One acidic side chain stands in a patch of protein surface whose other charged side chains are both lysines. The patch belongs to an N-acetyltransferase from the Bacteroidota/Chlorobiota group, and the sequence shown may be only one domain of it. The binder is a minibinder of 91 residues. Every structure here is modelled, and every binding outcome is a prediction drawn from those models of target and binder together, not a measurement.

Target sequence: MNIKLHTHRLSIIPMGLQDASFIQELVNTDGWLQFIGNRNIYNSADAKAYITKIITNPNTDYWTVFLKETAVPVGIITFIKREHLQFSDLGFAFLPQYSNQGYAYEAAAAMRNELIKSREKILAVTLNENHKSIQLLQKLDFKPEGEITEPSATLLLFGYSSNLK

Starting binder, the first baseline: MEIRIDKDKNSVVAENPKSEDIEEIKEVVREFKKIVKEKGPEAQLVVRVADSPDDFGFAYWDKEKNEPVGGGPSKEKFSKHVEAVKKVLEE

The acidic residue is the target's D61, and the lysines are the target's K48 and K53. Around them lie small residues on helices (A45, A49, T52, T56), greasy ones (L17, I55), and a loop with exposed backbone at N57. In the starting model, the binder reaches D61 with K9 from a loop, and it covers the helices with side chains from its strands. Each mutation below is made on the baseline, which is the best design so far.

Q: The binder's Y60, on strand 4, lies against the target's L17 and hydrogen-bonds to the target's K48. The mutation is Y60→V. How does the design compare with the baseline?

A: It ranks worse, so Y60 stays. V60 still rests against L17, but the hydrogen bond to K48 is gone. The likely reason is polarity: valine has no side-chain group that can hydrogen-bond to the lysine.

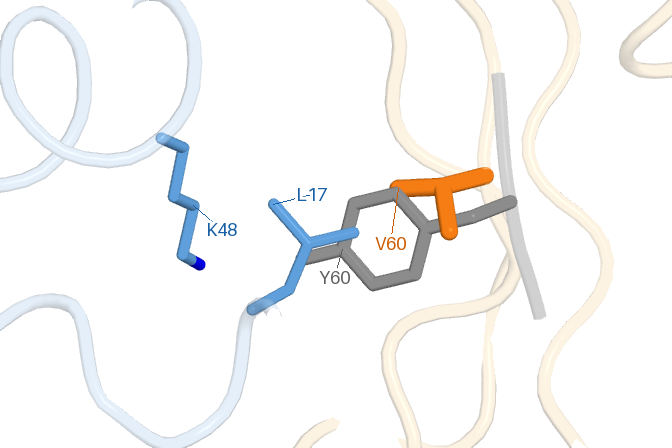
Y60→V beside the target's L17 and K48, with the old side chain in gray, the new one in orange and the target's residues in blue. Here and below, any dashes link polar atoms that lie close in one sampled model; the text counts only contacts that most of the models share.

Q: The binder's K9 sits in a loop. Its side chain hydrogen-bonds to the target's backbone at I54, I55, N57 and T60, rests against I55, and forms a salt bridge with D61. The mutation is K9→T. What happens to predicted affinity?

A: Predicted affinity decreases by a large margin, and the baseline keeps K9. The model no longer settles on a trustworthy placement for the binder, so no new contacts can be read from it. Threonine is shorter and uncharged, so it probably cannot replace the salt bridge to D61.

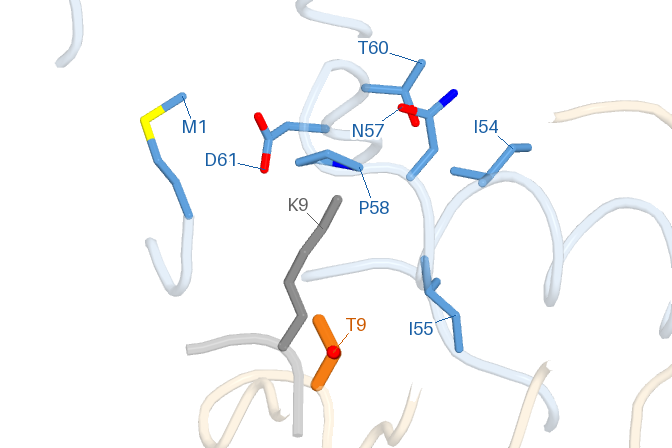
K9→T near the target's M1, I54, I55, N57, P58, T60 and D61.

Q: The binder's F58, on strand 4, lies across the target's K48, A49 and T52. The mutation F58→W exchanges one aromatic ring for a larger one. Does computed binding go up or down?

A: Computed binding goes down sharply, and F58 remains in the baseline. W58 touches the same three target residues, so the contacts do not explain the drop. Tryptophan's extra bulk may fit poorly here, but that is only a guess from size.

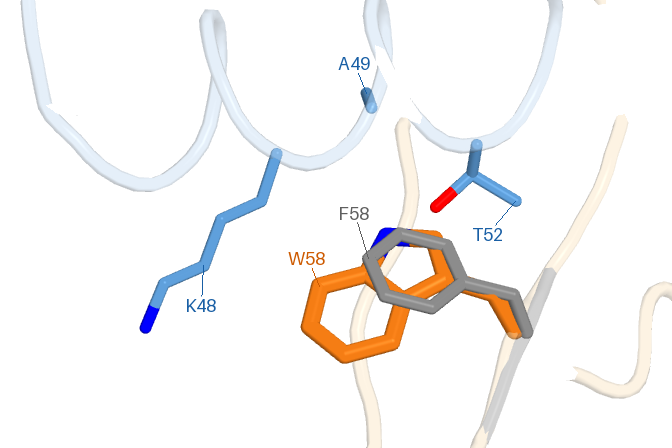
F58→W against the target's K48, A49 and T52.

Q: The binder's G71, on strand 5, has no lasting contact with the target. The mutation is G71→L. Where does this design rank?

A: This one ranks better than the baseline and replaces it, so L71 is carried forward. The new side chain rests against the target's A45 and K48. Glycine has no side chain to offer, and leucine probably helps by adding nonpolar surface against the alanine and the carbon chain of the lysine.

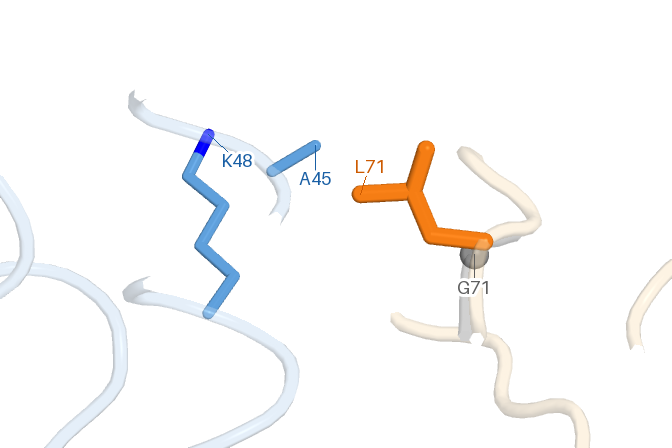
G71→L near the target's A45 and K48.

Q: The binder's R4, on strand 1, only grazes the target's T56 and P58 in the current baseline. The mutation R4→K keeps the positive charge. What is the effect on predicted affinity?

A: There is a large decrease, and R4 stays. The binder's placement becomes unreliable in the model. Such slight contacts in the baseline do not account for so big a fall, though the result does suggest that positive charge alone is not enough at this position.

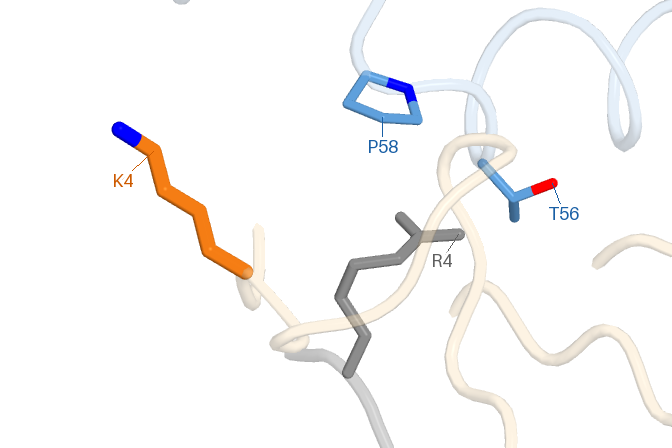
R4→K, with the variant laid onto the earlier design's pose, near the target's T56 and P58.

Q: Back at the binder's K9, the side chain now rests against the target's I55, hydrogen-bonds to the backbone of N57 and T60, and keeps its salt bridge with D61. The mutation K9→R swaps one positive side chain for another. Does the design rank better or worse?

A: Far worse, and lysine is retained. Once again the model gives no dependable placement, so there are no new contacts to describe. Since arginine is also positive, charge cannot be the whole story. Its larger head group may not fit where lysine does.

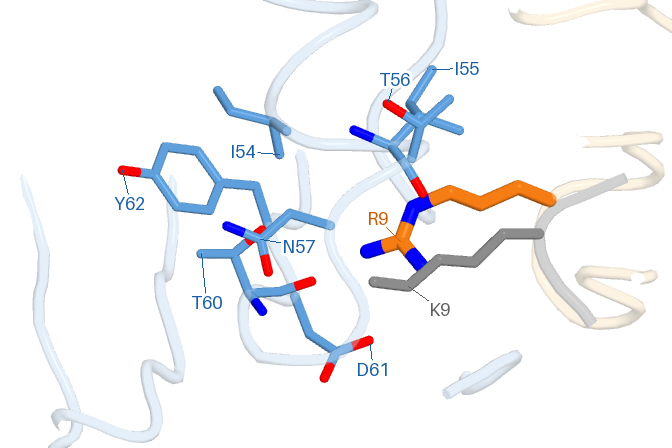
K9→R, with the variant laid onto the earlier design's pose, near the target's I54, I55, T56, N57, T60, D61 and Y62.

Q: The binder's R48, on strand 3, lies against the target's T52 and T56 and hydrogen-bonds to T56. The mutation is R48→M. Which way does computed binding go?

A: Up. The design becomes the new baseline, now carrying both L71 and M48. The hydrogen bond to T56 is given up, while M48 rests against T56 and the target's K53. A plausible reason is charge: methionine is neutral, so it removes a positive group from the neighborhood of a lysine.

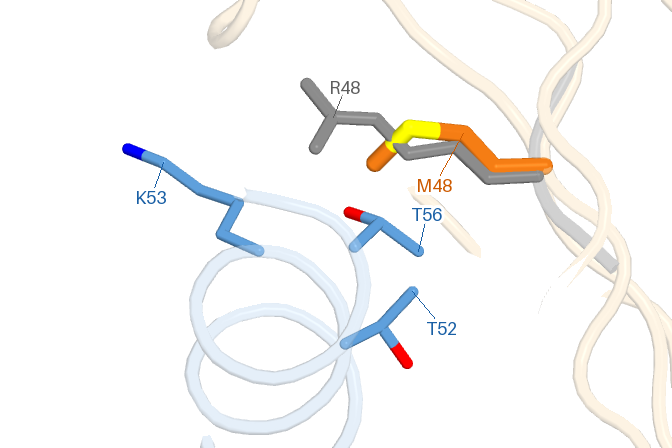
R48→M near the target's T52, K53 and T56.

Q: The binder's K9 still rests against the target's I55, hydrogen-bonds to the backbone of N57 and T60, and pairs with D61. The mutation K9→D reverses its charge. How does predicted affinity respond?

A: It decreases greatly, so K9 is kept. No reliable placement emerges from the model. An aspartate would bring negative charge towards the target's own D61, where repulsion is the likely result in place of a salt bridge.

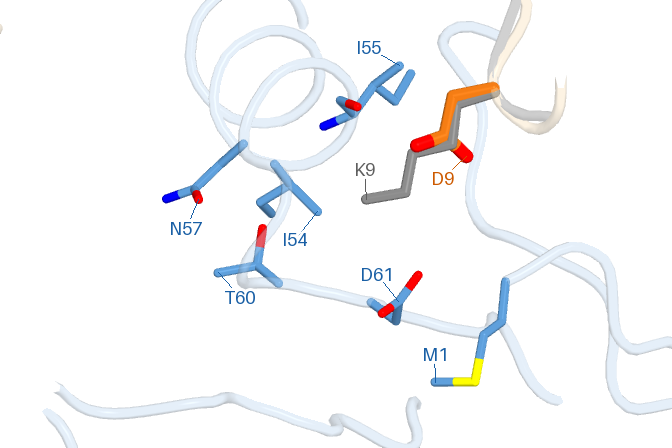
K9→D, with the variant laid onto the earlier design's pose, near the target's M1, I54, I55, N57, T60 and D61.

Q: The binder's L71 lies against the target's A45 and K48. The mutation L71→E puts an acid close to that lysine. What does this do to the ranking?

A: Very little: the design ranks about level with the baseline, which stays as it is, with L71. E71 rests against A45 alone, and no salt bridge to K48 appears. Elsewhere, the binder's D62 loses its own salt bridge with K48. Glutamate's charge may offset some of the lost nonpolar contact, but the contacts do not settle the point.

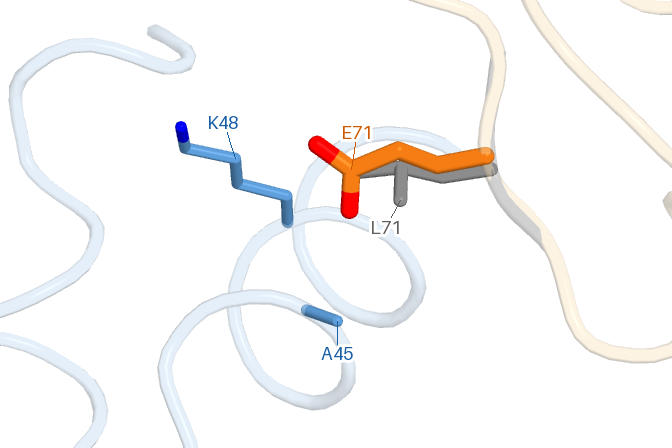
L71→E near the target's A45 and K48.

Q: The binder's F56, on strand 4, covers the target's A49 and K53. The mutation F56→T replaces the ring with a small polar side chain. Does computed binding rise or fall?

A: It falls a long way, and F56 stays. T56 on the binder makes no lasting contact with the target. The change spreads, too: R4 loses its hydrogen bond to the backbone of the target's T56, V46 comes off L17, and D54 loses its salt bridge with K53. New contacts form from R4 to P58, S11 to T56 and F58 to K53, yet they do not make up for the losses. The small side chain probably leaves too little nonpolar surface here.

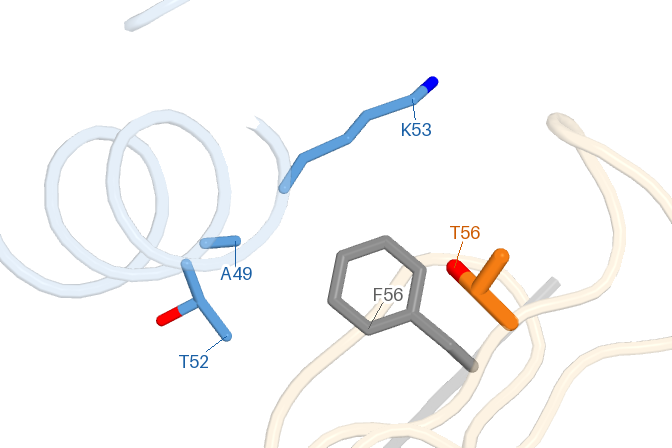
F56→T near the target's A49, T52 and K53.

Q: At the same position, F56 again lies over the target's A49 and K53. The mutation F56→W keeps an aromatic ring but enlarges it. How does the design fare?

A: It ranks much worse, leaving the baseline unchanged. W56 still touches both A49 and K53, so the loss does not show at the residue itself. It shows nearby, where the binder's D54 loses its salt bridge with K53 and L71 no longer rests against K48. Tryptophan's greater size may disturb these neighbors.

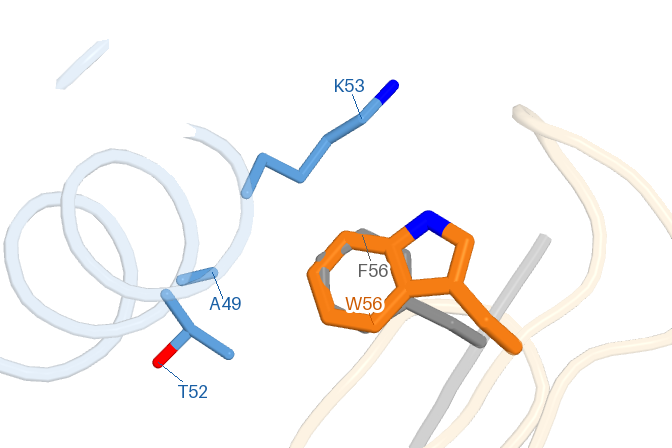
F56→W near the target's A49, T52 and K53.

Q: The binder's L71 touches the target's A45 and K48. The mutation L71→V keeps the side chain nonpolar but shortens it. What happens to predicted affinity?

A: A large decrease follows, and L71 holds its place. V71 has no lasting contact with the target, probably because valine is too short to reach. That may not be the full explanation, since G71 also lacked contact in an earlier baseline.

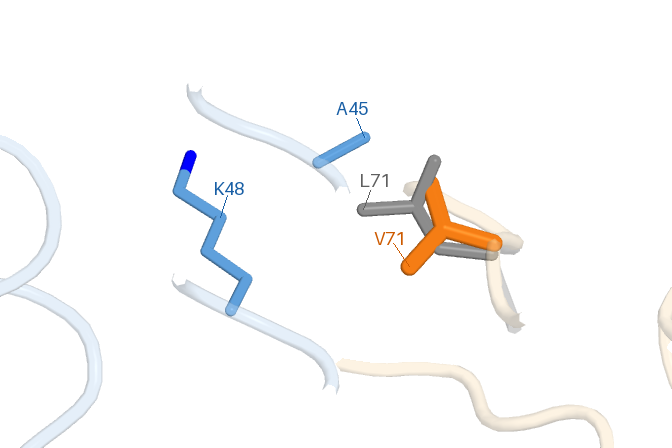
L71→V near the target's A45 and K48.

Q: The binder's V46, on strand 3, rests against the target's L17 and T52. The mutation V46→A trims it to a single methyl group. Does the design rank better or worse?

A: It ranks far worse, so V46 remains. The model cannot place the binder with any certainty. Alanine offers less nonpolar surface than valine, which may weaken the hold on L17.

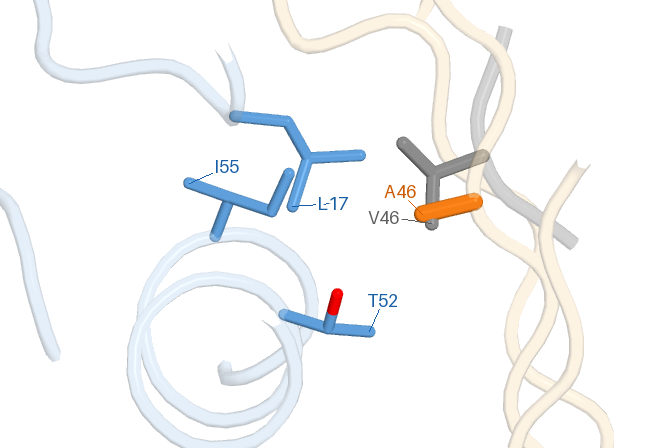
V46→A near the target's L17, T52 and I55.

Q: R4→K returns, this time on the baseline that carries M48. Here the binder's R4 hydrogen-bonds to the backbone of the target's T56. Which way does computed binding go?

A: Down, and again by a wide margin, so R4 stays. K4 keeps no lasting contact with the target. Both side chains are positive, so the difference probably lies in arginine's larger head group, which has more capacity for hydrogen bonds.

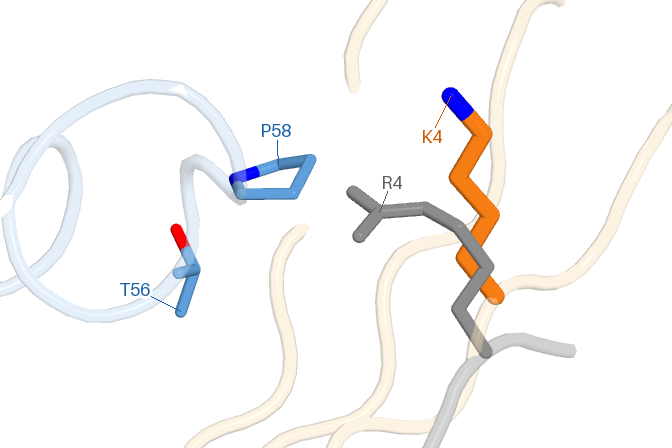
R4→K near the target's T56 and P58.

Q: The binder's Q44, in a loop, lies against the target's L17. The mutation Q44→V makes the side chain shorter and nonpolar. What is the effect on predicted affinity?

A: Predicted affinity decreases strongly, and Q44 is kept. V44 has no lasting contact with the target, perhaps because it is shorter. Nearby, V46 loses L17 and M48 loses T56. The binder's K9 gains a hydrogen bond to the backbone of I55, and L45 now touches T52 and I55, but these gains do not rescue the design.

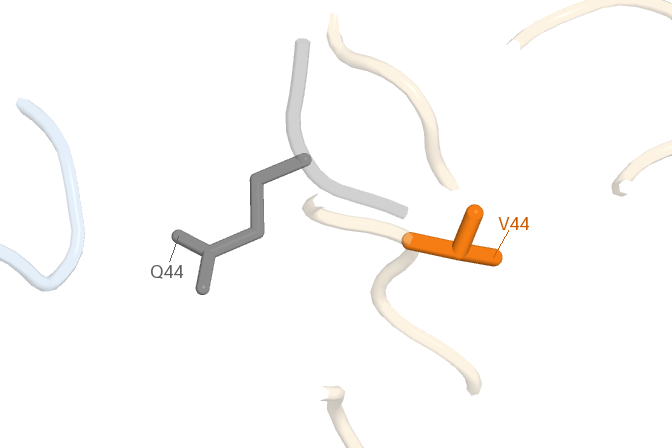
Q44→V, with the old binder laid onto the new pose and no target residue close enough to be drawn.

The best design overall is the starting binder with G71→L and R48→M, and it ranks far better than the start.

Final binder: MEIRIDKDKNSVVAENPKSEDIEEIKEVVREFKKIVKEKGPEAQLVVMVADSPDDFGFAYWDKEKNEPVGLGPSKEKFSKHVEAVKKVLEE

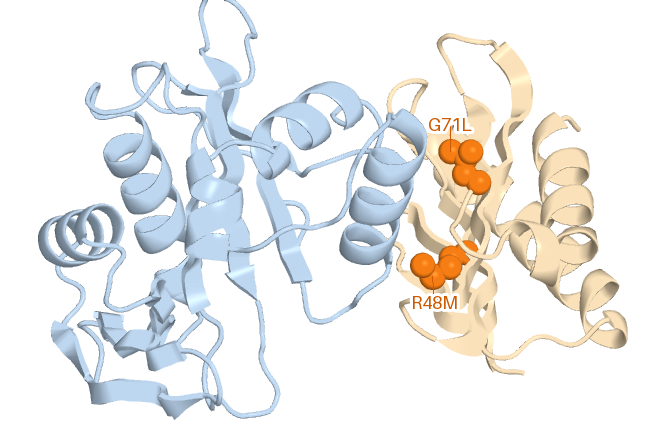
The whole final complex, with the target in pale blue, the binder in pale orange and the side chains that differ from the start as orange spheres.

What does this target want from a binder? The predictions favor a lysine at position 9, reaching the target's D61 and the loop backbone beside it. Threonine, arginine and aspartate all fail there, so neither matching the charge nor shrinking the side chain is a safe swap. Position 4 favors arginine over lysine on both baselines tested.

Over the helices, the predictions favor phenylalanine at 56 and 58. Tryptophan ranks far worse at both, even though it touches the same residues, so keeping a contact is no guarantee. Threonine at 56 does no better. Near L17, they favor tyrosine at 60, which also hydrogen-bonds to K48, along with valine at 46 and glutamine at 44.

At the edges, leucine at 71 is favored over glycine and valine, with glutamate about equal to leucine. Methionine at 48 is favored over arginine, which fits a preference for neutral side chains beside K53. The binder's D54 and D62 form salt bridges with K53 and K48 in the final model. They are never mutated, so their value is only suggested: each bridge disappears in some designs that do not improve, but always alongside another change. The main things to avoid are trimming nonpolar side chains that cover the target, enlarging the two phenylalanines, and replacing K9.